The target is a putative chemotaxis response regulator protein from Gammaproteobacteria.

Target sequence: MRPLRILIAEDNDDHAELIMDVLEESSCPSVVDRKINGRDLLDYIELLAAAGPTVPLPELILLDIKMPLVNGISALEHLKKHPTLKKIPVIMLSTSANAQEVERCYELGANSYIVKPFDHTEFEDKLRNLRGYWSETTLLPQIVSGAMNDKPGSD

Starting minibinder: SLVEELKKIVEILKILEENPEKKKEFVELLRYIKKSSVYELFKKAFGGDMIIEVFMSEEFYESILNFPDKLYRKAIRYFIRQLEEQIEKEEAAQ

Structure prediction before any mutation:
């Protein structure tokens, strides 16, 4: 098991702190960085995609739906339209189980949709399950930007 | 203060935004910041260790030097916005 490079987009400081604390607590903790809105997320990650094949990208994005400036659904759409960035798994976080929003997120290519429970312990448990699945259970693609196409699957 | 140092960096970035032929000077500013006392506050502005390690890497410096002017300006505007938001947070905490 190796640490994941995780990017979260979350405007609520308390929620972000909880998410980062749980994701970083294991014996092989993930590196978790944060953007506070969808505009800053997109500006950052599109800049990395343009920067070239030696510049690493996040391996997983946790994306809150309700954020100022560019909301999470709009950010998801932008990410999944990009030829390179669409490969990064995106997990949506929301306080709402609105069926229409869930359907839209999956149509746009979200990998998961998680409702944030009010109970902090339940939220922590969901986050530990998420971490275990993405860091231990599944294999993530190596995502590189630019022209480094001829070496797929190399370590 | 570290906040006043960050404000000076923002002023320099605004000049560099208007002078896209000066990409080397932007890279040298990043190198200076990496070695300065303001680095931790700069890191906070960008959201943590993973993000800043990319921006302070030789790979990213090489990319900047080859950016078209439009992408270069976009990168600088993004940097300015992150730093100005952090300055606001620091001043609100006083």
């Amino acid at each position: 098991m190796r640490p994941l490079r995780i990017l979260i987009a979350e405007d609520n400081d308390d929620h972000a702190e909880l998410i980062m604390d749980v994701l970083e607590e294991s014996s092989c903790p993930s590196v978790v960085d944060r953007k506070i809105n969808g505009r800053d997320l997109l500006d950052y990650i599109e800049l990395l995609a343009a920067a070239g094949p030696t510049v690493p990208l996040p391996e997983l994005i946790l994306l809150d739906i309700k954020m100022p400036l560019v909301n999470g659904i709009s950010a998801l759409e932008h990410l999944k339209k990009h030829p390179t960035l669409k490969k990064i798994p995106v997990i949506m976080l929301s306080t709402s189980a609105n069926a229409q929003e869930v359907e839209r997120c999956y149509e746009l290519g979200a990998n998961s949709y998680i409702v944030k429970p009010f109970d902090h312990t339940e939220f922590e448990d969901k986050l530990r399950n998420l971490r275990g699945y993405w860091s231990e259970t599944t294999l993530l693609p190596q995502i590189v930007s630019g022209a480094m196409n001829d070496k797929p699957g190399s370590d | 203060s570290l906040v006043e140092e960050l404000k000076k960096i923002v002023e320099i970035l605004k000049i560099l935004e208007e002078n896209p032929e000066k990409k080397k000077e932007f890279v040298e500013l990043l190198r200076y910041i990496k070695k300065s006392s303001v680095y931790e506050l700069f890191k906070k502005a960008f959201g943590g260790d993973m993000i800043i390690e990319v921006f302070m890497s030789e790979e990213f410096y090489e990319s900047i030097l080859n950016f078209p002017d439009k992408l270069y300006r976009k990168a600088i505007r993004y940097f300015i916005r992150q730093l100005e938001e952090q300055i606001e947070k620091e001043e609100a905490a006083q």

Every structure and binding outcome here is a prediction from a modeled interface, not a measurement.

The binder's Met50, in helix 4, rests against the target's Arg5 and Asp33 and makes a backbone hydrogen bond to Asp33. Does the replacement M50E damage the interface? No, binding likely holds, so the starting design remains the baseline. Glu50 finds no lasting partner, and nearby backbone bonds to the target's Asp33–Lys35 strand disappear. New contacts from the binder's Val54, Phe55 and Glu59 may compensate.

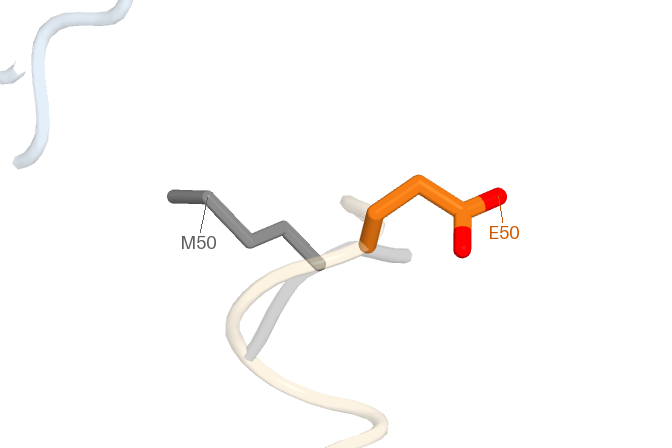
M50E, with the old binder overlaid on the new pose and no target residue near enough to draw; close-ups show old side chains in gray, new ones in orange and target residues in blue. Throughout, dashed lines are the polar contacts of just the one model drawn; the text counts only contacts that most of the models share.

In binder helix 5, Phe60 lies against the target's Leu47 and Ala51. If we introduce F60L, does binding go down? Yes, predicted binding drops sharply. The variant cannot be placed reliably on the target, so its contacts are unknown. Leucine is still hydrophobic, but may be too small to fill the ring's space.

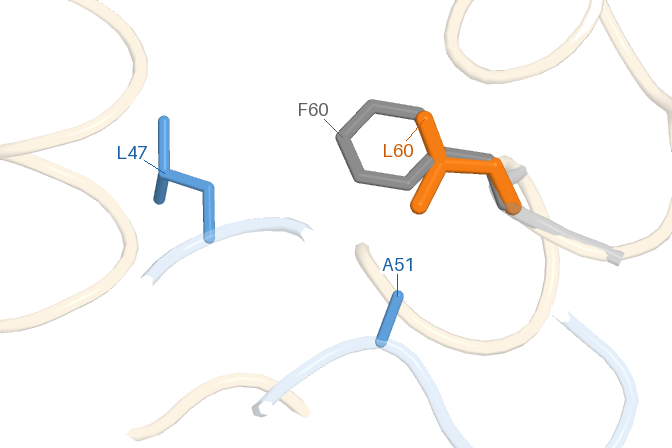
F60L with target Leu47 and Ala51.

Gln82, in binder helix 6, hydrogen-bonds to the target's Asp40. Would Q82M make a stronger or weaker binder? Neither, as predicted binding is comparable. Methionine gives up the hydrogen bond but still lies against Asp40, suggesting that a flexible side chain of similar length can stand in.

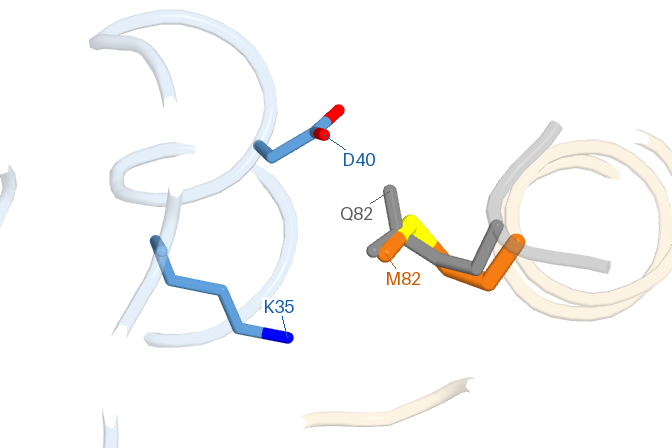
Q82M with target Lys35 and Asp40.

The binder's Ile51 touches the target's Asp33, Lys35 and Tyr44, and its backbone bonds to Asp33. Following I51L, how does the binder compare with the baseline? It is predicted to bind comparably. Leu51 keeps only Tyr44, and the neighboring backbone bonds to the target strand are lost. Added contacts with target Asp40, Ala50 and Val55 may offset this.

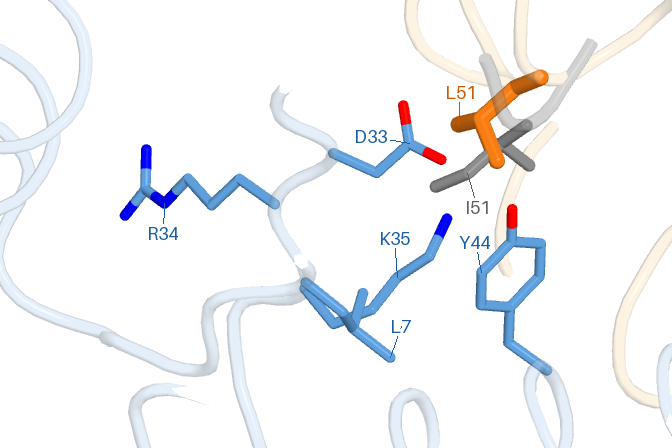
I51L with target Leu7, Asp33, Arg34, Lys35 and Tyr44.

Tyr78, in binder helix 6, hydrogen-bonds to the target's Lys35 and sits against Asp43 and Tyr44. How does the Y78W variant bind? Far more weakly than the baseline, by prediction, with no trustworthy bound arrangement. Tryptophan lacks the hydroxyl, and its larger ring system may not fit the site.

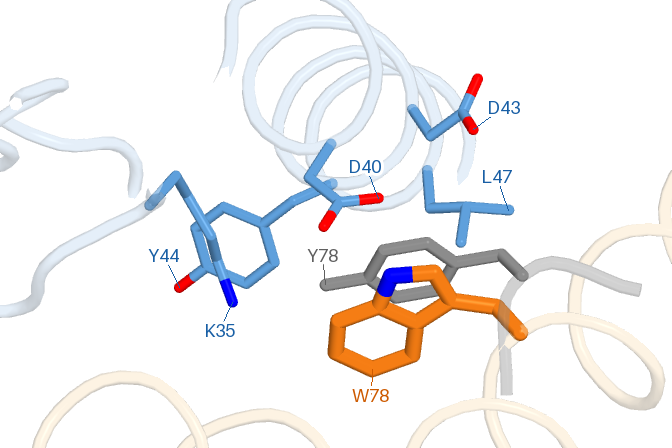
Y78W with target Lys35, Asp40, Asp43, Tyr44 and Leu47.

Phe55, in binder helix 4, covers the target's Tyr44 and Leu47. Is the F55M variant likely to gain or lose affinity? Probably neither. Met55 keeps Tyr44, while the binder's Tyr78 picks up Leu47 as Phe60 and Phe67 let go of it. The hydrophobic cluster seems able to rearrange around a flexible replacement.

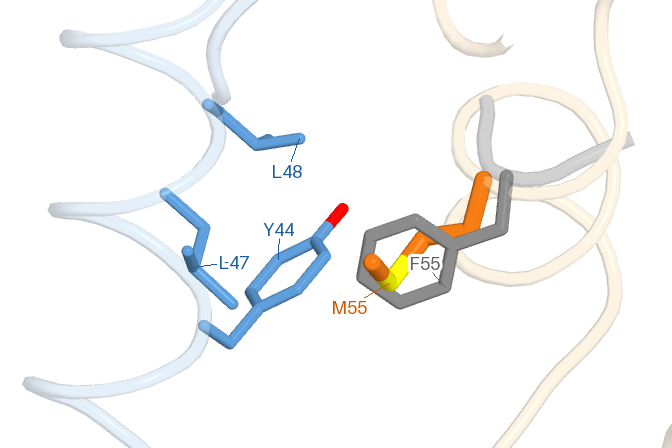
F55M with target Tyr44, Leu47 and Leu48.

From a binder loop, Phe67 reaches the target's Leu47 and Ala51. Does F67L harm the interface? No, binding is expected to hold. Leu67 only grazes target Ala50 and Ala51, and the binder's Val54 and Leu71 lose contacts, so full aromatic coverage appears dispensable here.

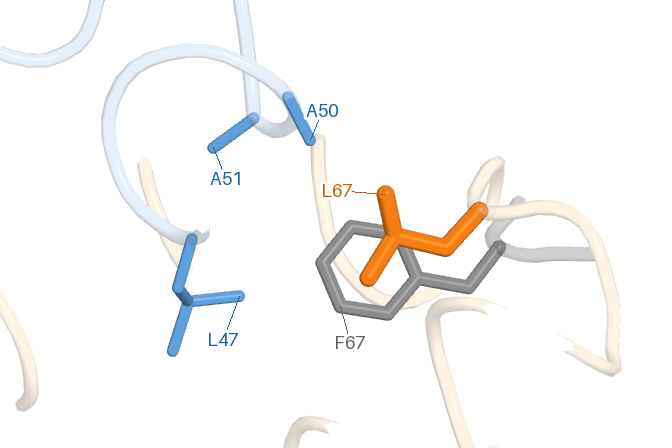
F67L with target Leu47, Ala50 and Ala51.

Lys89, near the end of binder helix 6, just brushes the target's Ile36. Does binding fall with K89A? No, it holds steady in the prediction. Alanine makes no persistent contact, but the lysine probably contributed little to begin with.

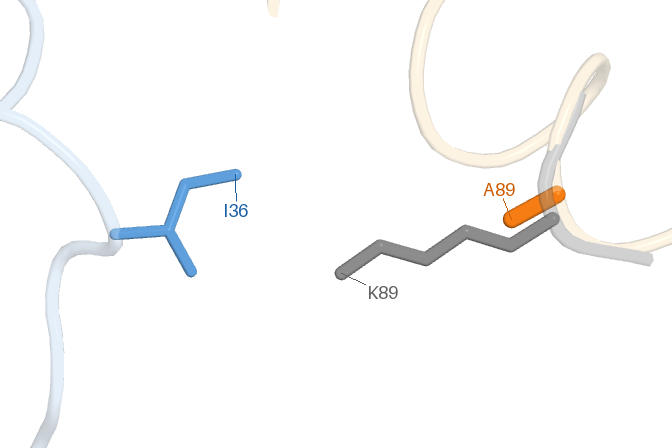
K89A with target Ile36.

The binder's Glu59 leans on Thr54 in a target loop. Would you call the E59S variant stronger or weaker? Neither, since computed binding is about the same. Serine still meets Thr54, which suggests that this contact needs neither length nor negative charge.

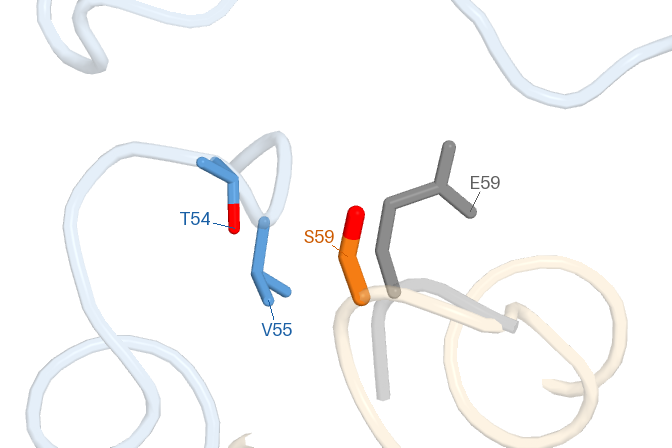
E59S with target Thr54 and Val55.

Ser63, in binder helix 5, nestles against the target's Ala51 and hydrogen-bonds to its backbone. Where does S63Y leave the binder relative to the baseline? It is predicted to bind far worse, and no dependable complex emerges. Serine fits close to the end of the target helix, where a tyrosine ring probably has no room.

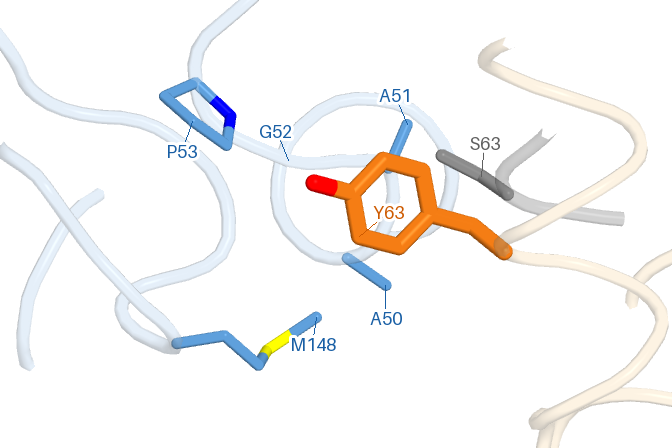
S63Y with target Ala50, Ala51, Gly52, Pro53 and Met148.

Back at the binder's Phe67, which meets target Leu47 and Ala51, how does the F67V variant bind? More weakly than the baseline, the prediction says. Val67 makes no stable contact, and the binder's Phe60 and Val54 lose target Ala51 and Pro56, respectively. Since leucine was tolerated, valine may simply be too short, or its branching may disturb the loop.

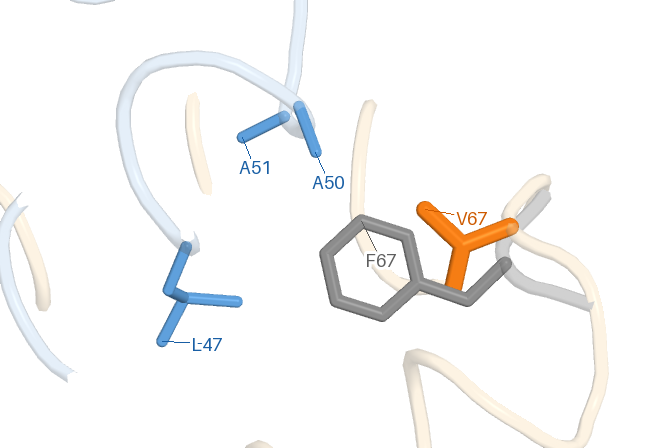
F67V with target Leu47, Ala50 and Ala51.

Phe46, in binder helix 3, engages the target through a backbone hydrogen bond to Lys35. Should we expect F46A to gain or lose affinity? It likely gains, and this variant becomes the baseline. Ala46 keeps the backbone bond, and the binder's Gln82 now also bonds to Lys35, although Val54 loses target Leu48. Removing a ring that made no steady target contact may let the binder settle more closely around the lysine.

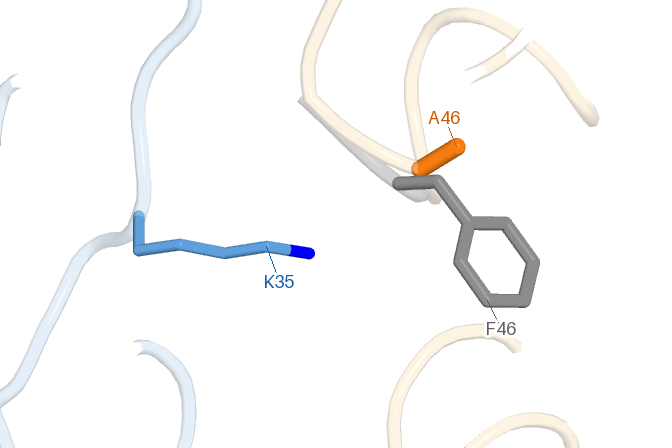
F46A with target Lys35.

In this baseline, the binder's Glu85 forms a salt bridge with the target's Arg39 but also sits near the like-charged Asp40. Does E85Y damage the interface? No, it likely benefits binding, and it joins F46A in the baseline. Tyr85 lies against target Ile36, and binder helix 4 adds contacts with Leu48, Pro56 and Pro58, while the binder's Phe67 and Leu71 each give up some contact. Nonpolar contact and relief from repulsion plausibly outweigh the lost salt bridge.

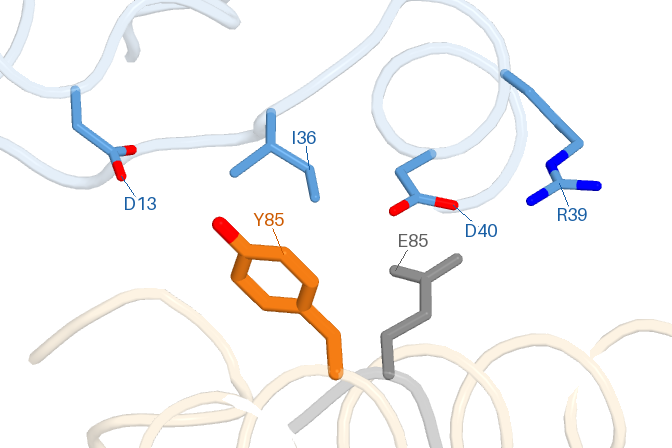
E85Y with target Asp13, Ile36, Arg39 and Asp40.

Ala75, in binder helix 6, sits against the target's Leu47. If we add A75L, does binding go down? Yes, predicted binding drops. Leu75 still touches Leu47, and the binder's Leu71 and Lys74 gain contacts, but helix 4 loses its hold on target Leu47, Pro56 and Pro58. The extra bulk may wedge that helix away.

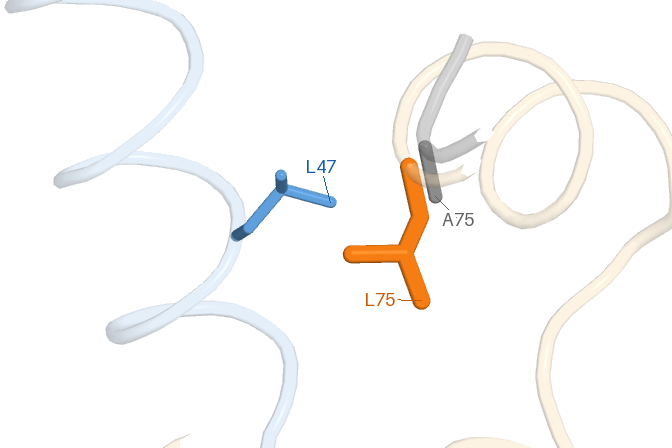
A75L with target Leu47.

The binder's Gln82 now hydrogen-bonds to both Lys35 and Asp40 on the target. Would Q82T give a stronger or weaker binder? Much weaker, according to the prediction. Threonine only skims Asp40, and contacts with target Gly52, Pro56 and Pro58 vanish. Methionine was tolerated in the starting design, so lost reach or threonine's poor fit in a helix may matter more than the hydrogen bonds alone.

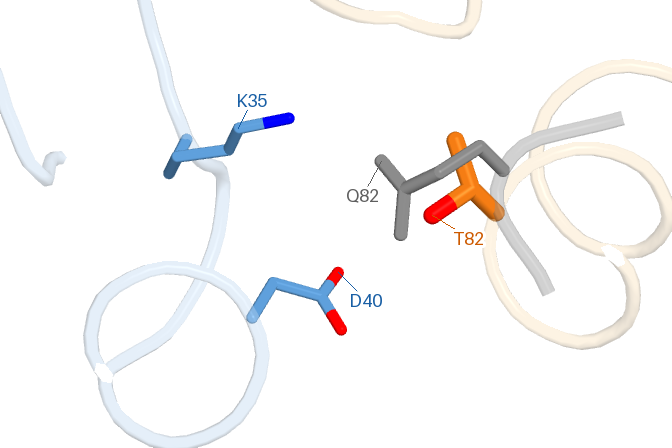
Q82T with target Lys35 and Asp40.

The baseline's Tyr78 bonds to the target's Lys35 and contacts Asp40, Asp43, Tyr44 and Leu47. After Y78I, how does the binder compare? It is predicted to bind far worse. Ile78 retains only Asp43 and Leu47, and contacts with the target's Gly52–Pro58 loop thin out. Together with the tryptophan result, this suggests that the site needs tyrosine's shape, its hydroxyl, or both.

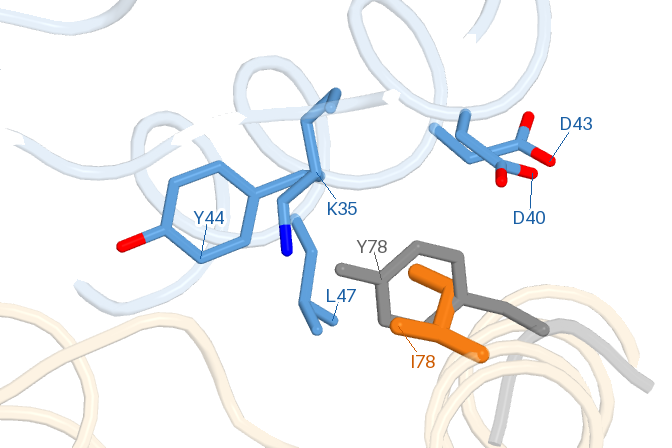
Y78I with target Lys35, Asp40, Asp43, Tyr44 and Leu47.

The best design carries F46A and E85Y, and is predicted to bind far better than the starting minibinder.

Final sequence: SLVEELKKIVEILKILEENPEKKKEFVELLRYIKKSSVYELFKKAAGGDMIIEVFMSEEFYESILNFPDKLYRKAIRYFIRQLEYQIEKEEAAQ

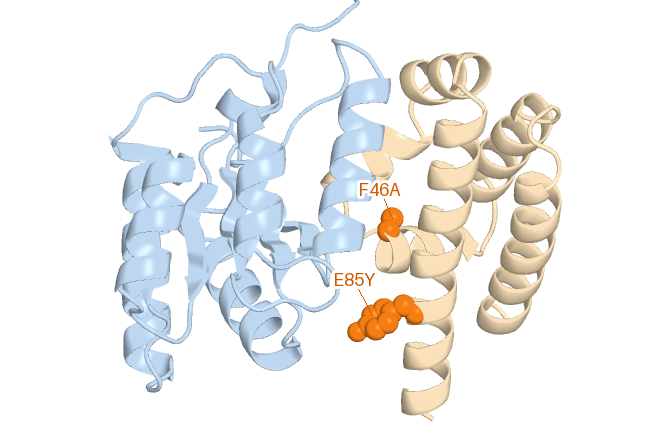
The final complex, with the target in pale blue, the binder in pale orange and the changed side chains as orange spheres.

The predictions favor a binder that covers the target's hydrophobic patch around Tyr44, Leu47 and Ala51 while hydrogen-bonding to Lys35. On the binder, that means keeping Tyr78 and Phe60, small residues at 63 and 75, and a long side chain such as glutamine at 82. Alanine is preferred to phenylalanine at 46, and tyrosine to glutamate at 85, beside target Ile36. The final model also has backbone bonds to the target's Asp33–Lys35 strand and salt bridges from the binder's Lys74 and Arg81 to the acidic face of the target helix, though neither of those side chains was varied.

Binder positions 50, 51, 55, 59 and 89 each tolerate the replacement tried, and 67 accepts leucine. The changes to avoid, on these predictions, are adding bulk at 63 or 75, shortening 60 to leucine, putting short branched residues at 67 or 82, and swapping Tyr78 for either tryptophan or isoleucine.